# Side-chain swaps in a minibinder against bacterial ribosome-recycling factor

Target, bacterial ribosome-recycling factor: MVVDKKAILKDMRESMKKAVEHFKAEMTGIRAGRAHPALVENIKVDYYGAQTPIKQMGTISIPEPRQILISLWDKTAIKAVEKAIQASQLGVMPQVDGENIRITLPELTKERRVELSRLVKKYAEEARVAIRNIRRDVLDELKKQEKDSEISEDELRRLQDEIQEITNEYIEMVNKALEEKEKEILEG

Starting minibinder: MSKEELKEAGFRLLGEASSKYKENPEKKAIVQRYMKRFFSRADSLNEEEAERLYEETKRELEEELR

Predicted structure:
Amino acid sequence: MVVDKKAILKDMRESMKKAVEHFKAEMTGIRAGRAHPALVENIKVDYYGAQTPIKQMGTISIPEPRQILISLWDKTAIKAVEKAIQASQLGVMPQVDGENIRITLPELTKERRVELSRLVKKYAEEARVAIRNIRRDVLDELKKQEKDSEISEDELRRLQDEIQEITNEYIEMVNKALEEKEKEILEG
Amino acid sequence: MSKEELKEAGFRLLGEASSKYKENPEKKAIVQRYMKRFFSRADSLNEEEAERLYEETKRELEEELR
């Protein structure tokens, strides 16, 4: 049987990449108290009979880490946009600042920061375990191929080293994303 | 321009006009009519049709608000 070690390593990298992407998606869903246009841009406003996202009604900027500033093209819509934000899952009271709408996100409590830190660390460990499981499955397959004489003992050893280096690369990606999210939680 | 960019341009054009003429009932009614027309059609049109709608709206609005 012909062994295509390049394909095996490519498939392993793709599987590990998906584990990292899944972890990063989980991090995006955790609100750490920092302002970002994504928090409001898709909130729908009843505007001339159409459910219209705020993103289409004006510009959204982030002047400070916990503040969102919304400037509407149509200033007559300010009350409608305020109402839509109040009714949203964001749970904040917008303020009219001149002709703009300003949202100040509350600072996270100490208890909430501890809770979020524990949650993100849990997700990171789950991602690292998933990456290590992928490594183990590939190594088990290659050990079987060496036992069946489809690859040499020297070739197995070289693949084991390369697989460990790839594994470390993806583990580092998880650790870096965790570090960035923990910093965001501390600053929220 | 993409369809998303044409929709944004239309919202800006009509929204700025709505703000400008909020104290003028006659012109406000004109802007509201074009606003409703634009929003009712924009999502159902292809890119070429949306561009035509935007250009027609811009031209007709400018003439009616003179």

Every structure and binding outcome described here is a computational prediction rather than a measurement.

## Trial 1: S19K and M35Y

In the starting binder, the first template, S19 hydrogen-bonds to the backbone of target W73 and K75, while M35 rests against target Y47 and Y48. What happens with the swaps S19K and M35Y?

Prediction: The variant scores below the template and has no reliable placement on the target. Lysine probably cannot reproduce serine's short-range hydrogen bonds, though the bulkier tyrosine may also contribute.

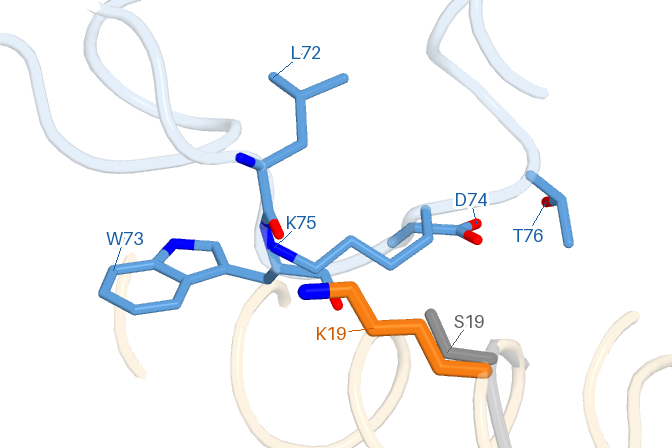
S19K near target L72, W73, D74, K75 and T76, with the old side chain gray, the new one orange and target residues blue. Throughout, dashed lines are the polar contacts of just the one model drawn; only those that persist from model to model count as bonds in the text.

## Trial 2: G15I and F39I

Binder G15, in helix 1, grazes target Y47, W73 and D74; F39, in helix 2, lies against target Y47 and Y48. How does isoleucine fare at both positions?

Prediction: The predicted effect is negative, and the binding geometry becomes uncertain. A branched side chain may not fit where glycine approaches the target.

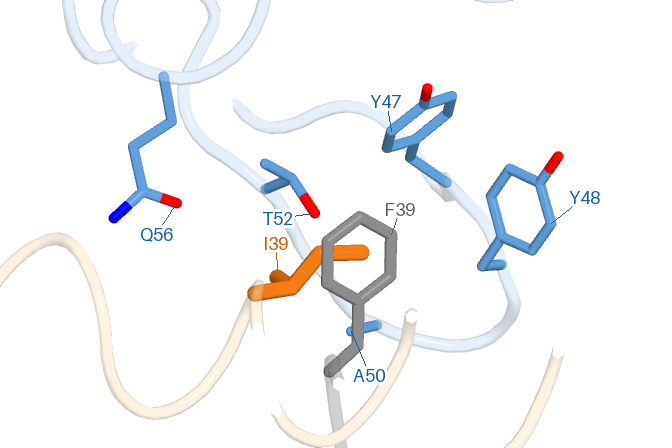
F39I beside target Y47, Y48, A50, T52 and Q56.

## Trial 3: F11I and E16M

On binder helix 1, F11 contacts target T52 and Q56, and E16 only brushes target W73. What do F11I and E16M do?

Prediction: Predicted binding is reduced, with no well-defined complex. Isoleucine remains hydrophobic but lacks the broad, flat ring that may be needed here.

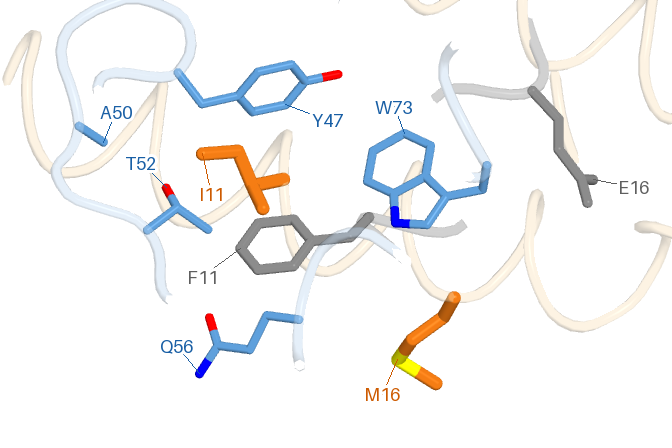
F11I and E16M with target Y47, A50, T52, Q56 and W73.

## Trial 4: F11A and F39W

F11A removes the binder's ring beside target T52 and Q56, while F39W enlarges the one against target Y47 and Y48. How does this pair compare?

Prediction: The variant is expected to be a weaker binder, and its position is unresolved. Lost packing at binder position 11, crowding at 39, or both could be responsible.

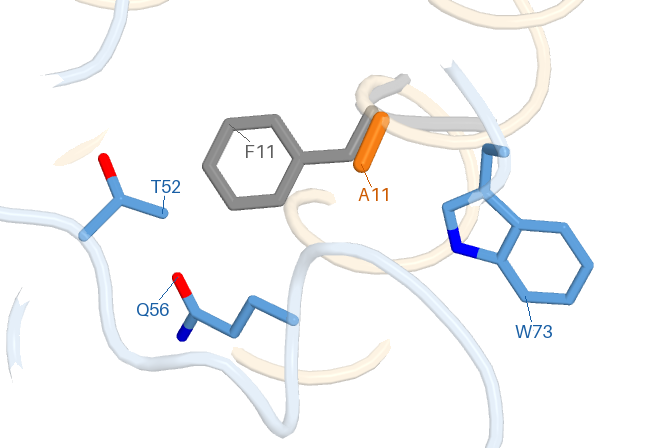
F11A near target T52, Q56 and W73.

## Trial 5: M35R and F39A

Binder M35 and F39 both lean on target Y47 and Y48. What follows from M35R and F39A?

Prediction: Predicted binding is improved, and this variant becomes the template. The binder shifts, with R35 touching target Y47 and hydrogen-bonding to the backbone of target Q56, while A39 makes no lasting contact. Binder S19 gives up its links to target W73 and K75 and meets D74 instead. The smaller residue at 39 may let the helix settle differently, but neither swap is tested alone.

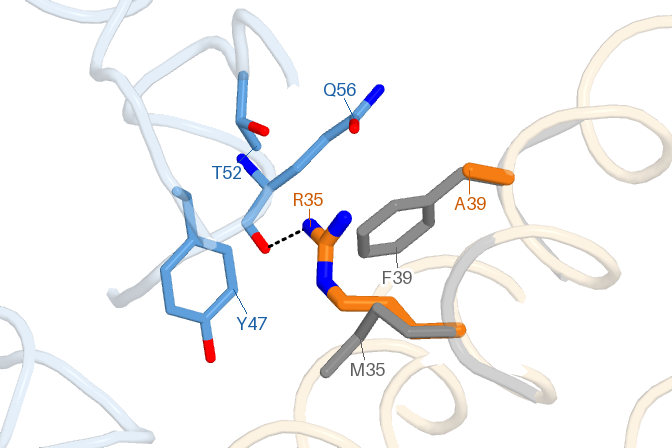
M35R and F39A with target Y47, T52 and Q56.

## Trial 6: R12M and K36M

Binder R12 lies against target W73, whereas binder K36 has no consistent partner on the target. What if both become methionine?

Prediction: There is a large predicted loss, and no dependable binding arrangement emerges. Arginine's flat, charged end can stack on a tryptophan ring, an attraction methionine may fail to replace.

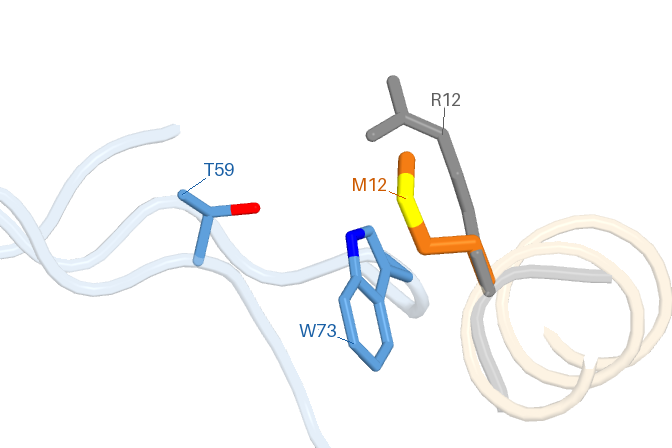
R12M beside target T59 and W73.

## Trial 7: F11A and S19K

In the current template, F11 touches target Q56 and W73, and S19 touches target D74. How do F11A and S19K fare in this setting?

Prediction: The variant scores far below the template and cannot be placed reliably. Lysine might seem suited to a neighboring aspartate, but its length, or the missing phenyl ring, could outweigh any attraction.

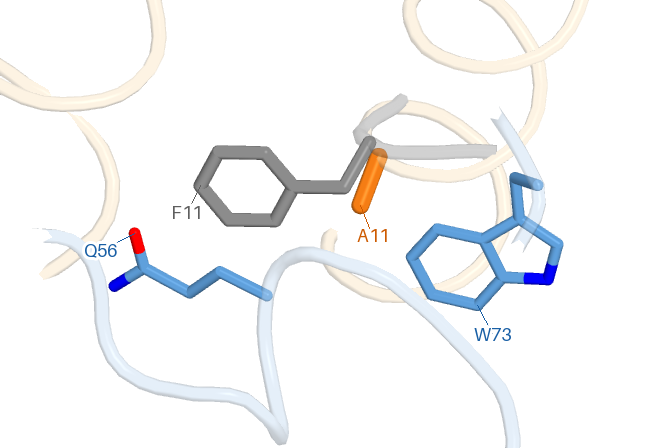
F11A near target Q56 and W73.

## Trial 8: E8D and S18V

Binder E8 rests on target W73, and binder S18 hydrogen-bonds to target Y48 and D74. What is the effect of E8D with S18V?

Prediction: The predicted effect is strongly negative, leaving the complex poorly defined. Valine has no hydroxyl for those bonds, and the shorter aspartate may cover less of the tryptophan.

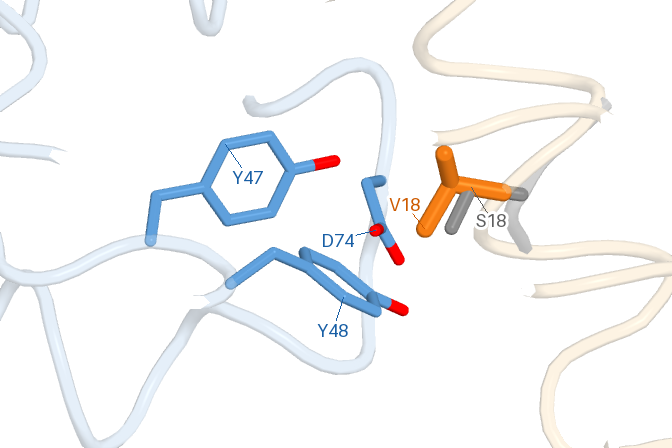
S18V with target Y47, Y48 and D74.

## Trial 9: R35M and A50L

Binder R35 contacts target Y47 and the backbone of target Q56. The binder's own A50, in helix 3, has no persistent target contact. What do R35M and A50L bring?

Prediction: They bring a predicted gain, and both enter the template. The binder shifts again, setting M35 against target Y47 and Y48. Binder E4 hydrogen-bonds to target Q56, binder K7 leans on the same residue, and F11 trades target W73 for Y47. Binder S18 and S19 lose their links to target Y48 and D74, respectively.

Flexible, nonpolar methionine plausibly suits the two tyrosines. Binder L50 stays off the interface, though it could help by stabilizing the fold.

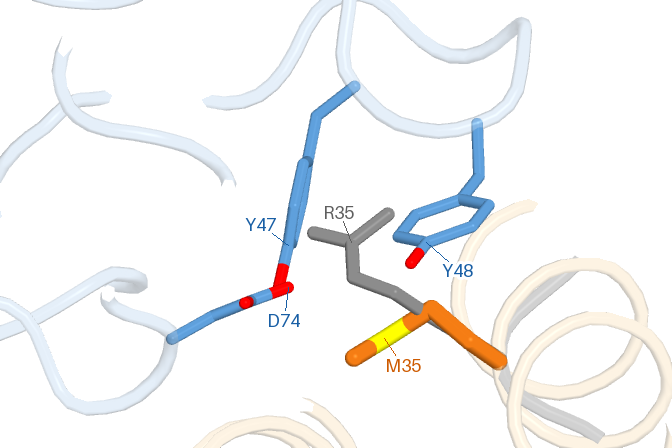
R35M near target Y47, Y48 and D74.

## Trial 10: S18L and M35K

Binder S18 now hydrogen-bonds to target D74 and T76, while M35 covers target Y47 and Y48. How does the design respond to S18L and M35K?

Prediction: Predicted binding is sharply reduced, with no trustworthy placement. Leucine cannot make serine's side-chain hydrogen bonds, and lysine's charge may be costly to bury against the tyrosines.

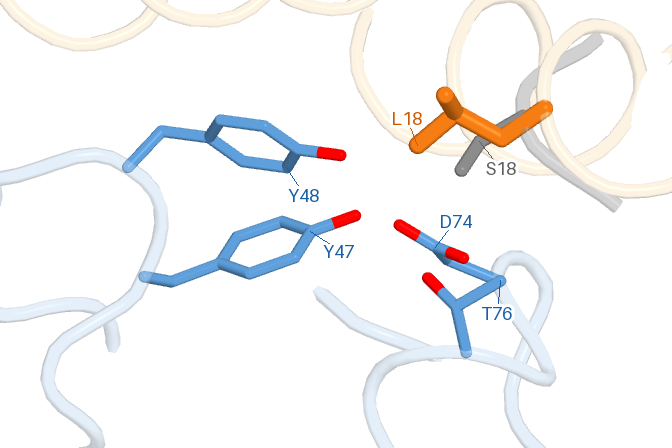
S18L beside target Y47, Y48, D74 and T76.

## Trial 11: R12F and M35W

Binder R12 meets target W73, and M35 meets target Y47 and Y48. What happens when R12F and M35W offer these aromatic residues aromatic partners?

Prediction: This is expected to be a much weaker binder. Both new rings keep the old partners, and W35 also reaches target T52. Binder S18 regains target Y48, but F11 moves from target Y47 to W73, and E4 and K7 release target Q56. The added bulk may unsettle helix 1, or arginine's charge may be missed.

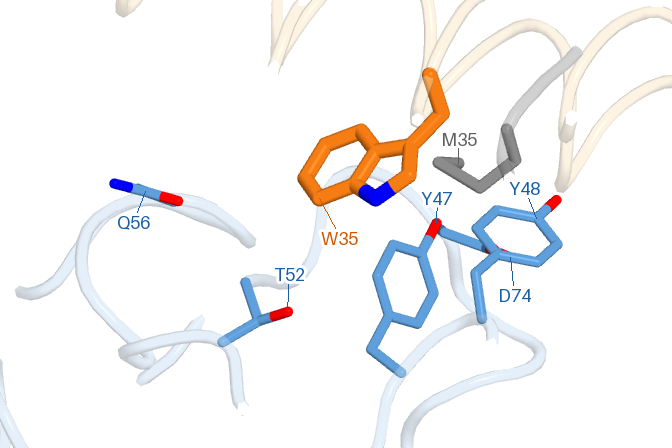
M35W among target Y47, Y48, T52, Q56 and D74.

## Trial 12: K7Y and R12P

Along binder helix 1, K7 sits against target Q56 and R12 against target W73. Where do K7Y and R12P leave the design?

Prediction: It scores far below the template. Both contacts persist, while binder E4 loses its hydrogen bond to target Q56 and S18 gains one to target Y48. These modest changes do not explain so large a drop. Proline, which lacks a backbone NH, may strain the helix.

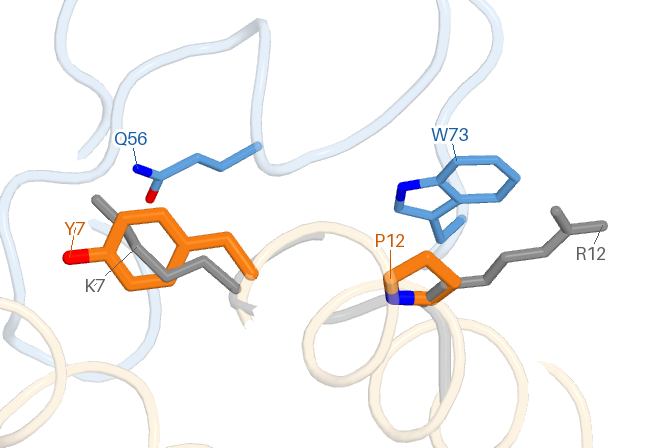
K7Y and R12P with target Q56 and W73.

## Trial 13: F11V and E16D

Binder F11 now spans target Y47, T52 and Q56, and E16 skims target W73. What comes of shortening both with F11V and E16D?

Prediction: A large predicted loss follows, without a clear binding geometry. Valine is probably too small to bridge that patch, consistent with the isoleucine and alanine variants, although each carries a second swap.

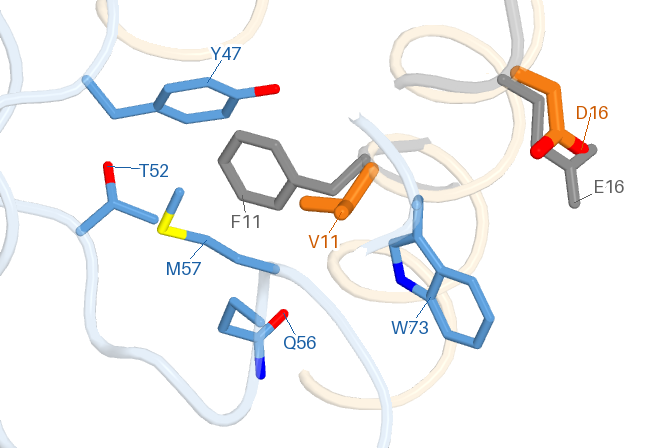
F11V and E16D near target Y47, T52, Q56, M57 and W73.

## Trial 14: E16W and A39L

Binder E16 hardly reaches target W73, and binder A39 only grazes target Y47 and A50. What do the larger side chains of E16W and A39L do?

Prediction: Predicted binding is greatly reduced. W16 still makes little contact. L39 settles against target Y47, but the binder shifts, separating E4 and K7 from target Q56 and F11 from target T52. Bulk at position 39 may gain local packing at the expense of helix 1.

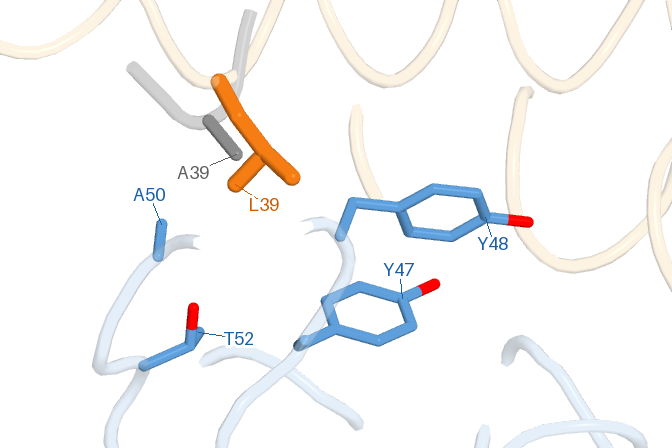
A39L beside target Y47, Y48, A50 and T52.

## Trial 15: K22H and Q32D

K22, in a binder loop, touches target T76, and Q32, in binder helix 2, touches target Y48. How do K22H and Q32D fare?

Prediction: The predicted effect is positive, and the template takes both swaps. H22 contacts target K75 as well as T76. D32 stays against target Y48 and adds a hydrogen bond to it, and binder K28 forms another. Aspartate is a good acceptor for a tyrosine hydroxyl, and mostly neutral histidine may ease repulsion near target K75; either could explain the result.

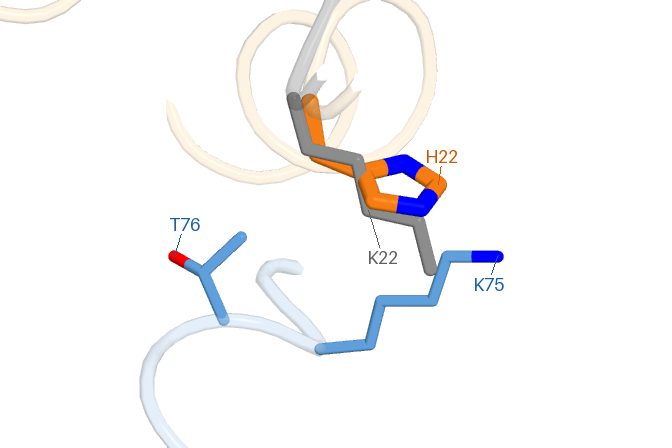
K22H with target K75 and T76.

## Trial 16: E8R and R12L

Binder E8 and R12 both lie against target W73, and the backbone of E8 hydrogen-bonds to target Q56. What results from E8R and R12L?

Prediction: The variant is expected to be a far weaker binder, and its placement is uncertain. Leucine may be a poor substitute for arginine against the tryptophan, and the charge reversal at position 8 could add to the cost.

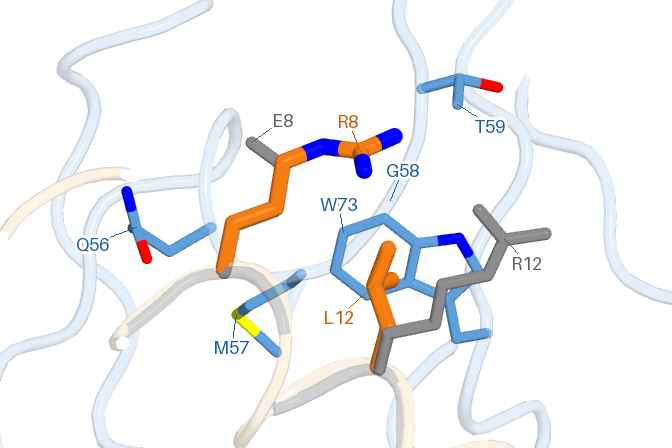
E8R and R12L near target Q56, M57, G58, T59 and W73.

## Trial 17: E8A and S18F

E8A trims a binder side chain resting on target W73, and S18F replaces the serine bonded to target D74 and T76. What is their combined effect?

Prediction: The predicted effect is strongly negative, with no convincing complex. As with valine and leucine, phenylalanine at 18 removes a hydroxyl and probably crowds a polar site. Lost packing at position 8 may also matter.

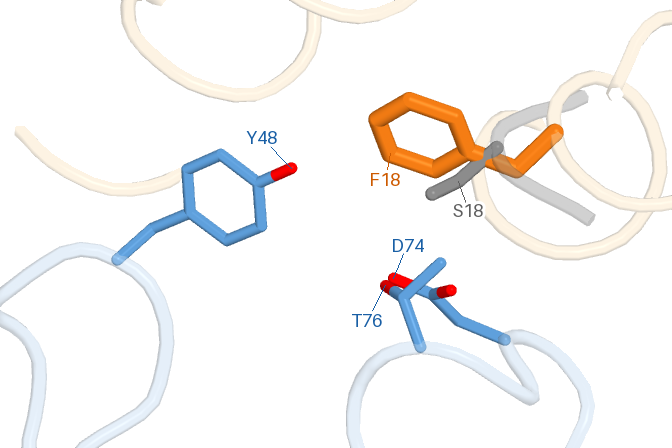
S18F beside target Y48, D74 and T76.

## What does this target want from a binder?

The best design comes from trial 15 and scores far above the start, with a confidently predicted interface. It carries K22H, Q32D, F39A and A50L, with methionine restored at 35.

Final sequence: MSKEELKEAGFRLLGEASSKYHENPEKKAIVDRYMKRFASRADSLNEEELERLYEETKRELEEELR

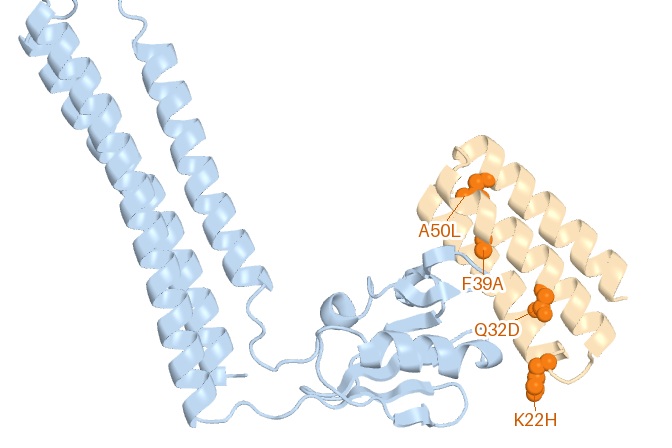
The whole final complex, with the target pale blue, the binder pale orange and side chains that differ from the start as orange spheres.

On binder helix 1, the predictions favor a phenyl ring at 11 across target Y47, T52 and Q56, with K7 also against target Q56, and the long side chains of E8 and R12 against target W73. They favor small hydrogen-bonding serines at 18, for target D74 and T76, and at 19, for the backbone of target W73 and K75. Further along, they favor binder H22 beside target K75 and T76, polar K28 and D32 bonding to target Y48, and flexible M35 against both target tyrosines.

The predictions disfavor bulk at binder positions 15, 18, 19 and 39, a smaller residue at 11, loss of arginine at 12, and large rings at 35. Because the swaps come in pairs, each preference remains an inference, best supported where several variants agree, as at 11, 12 and 18.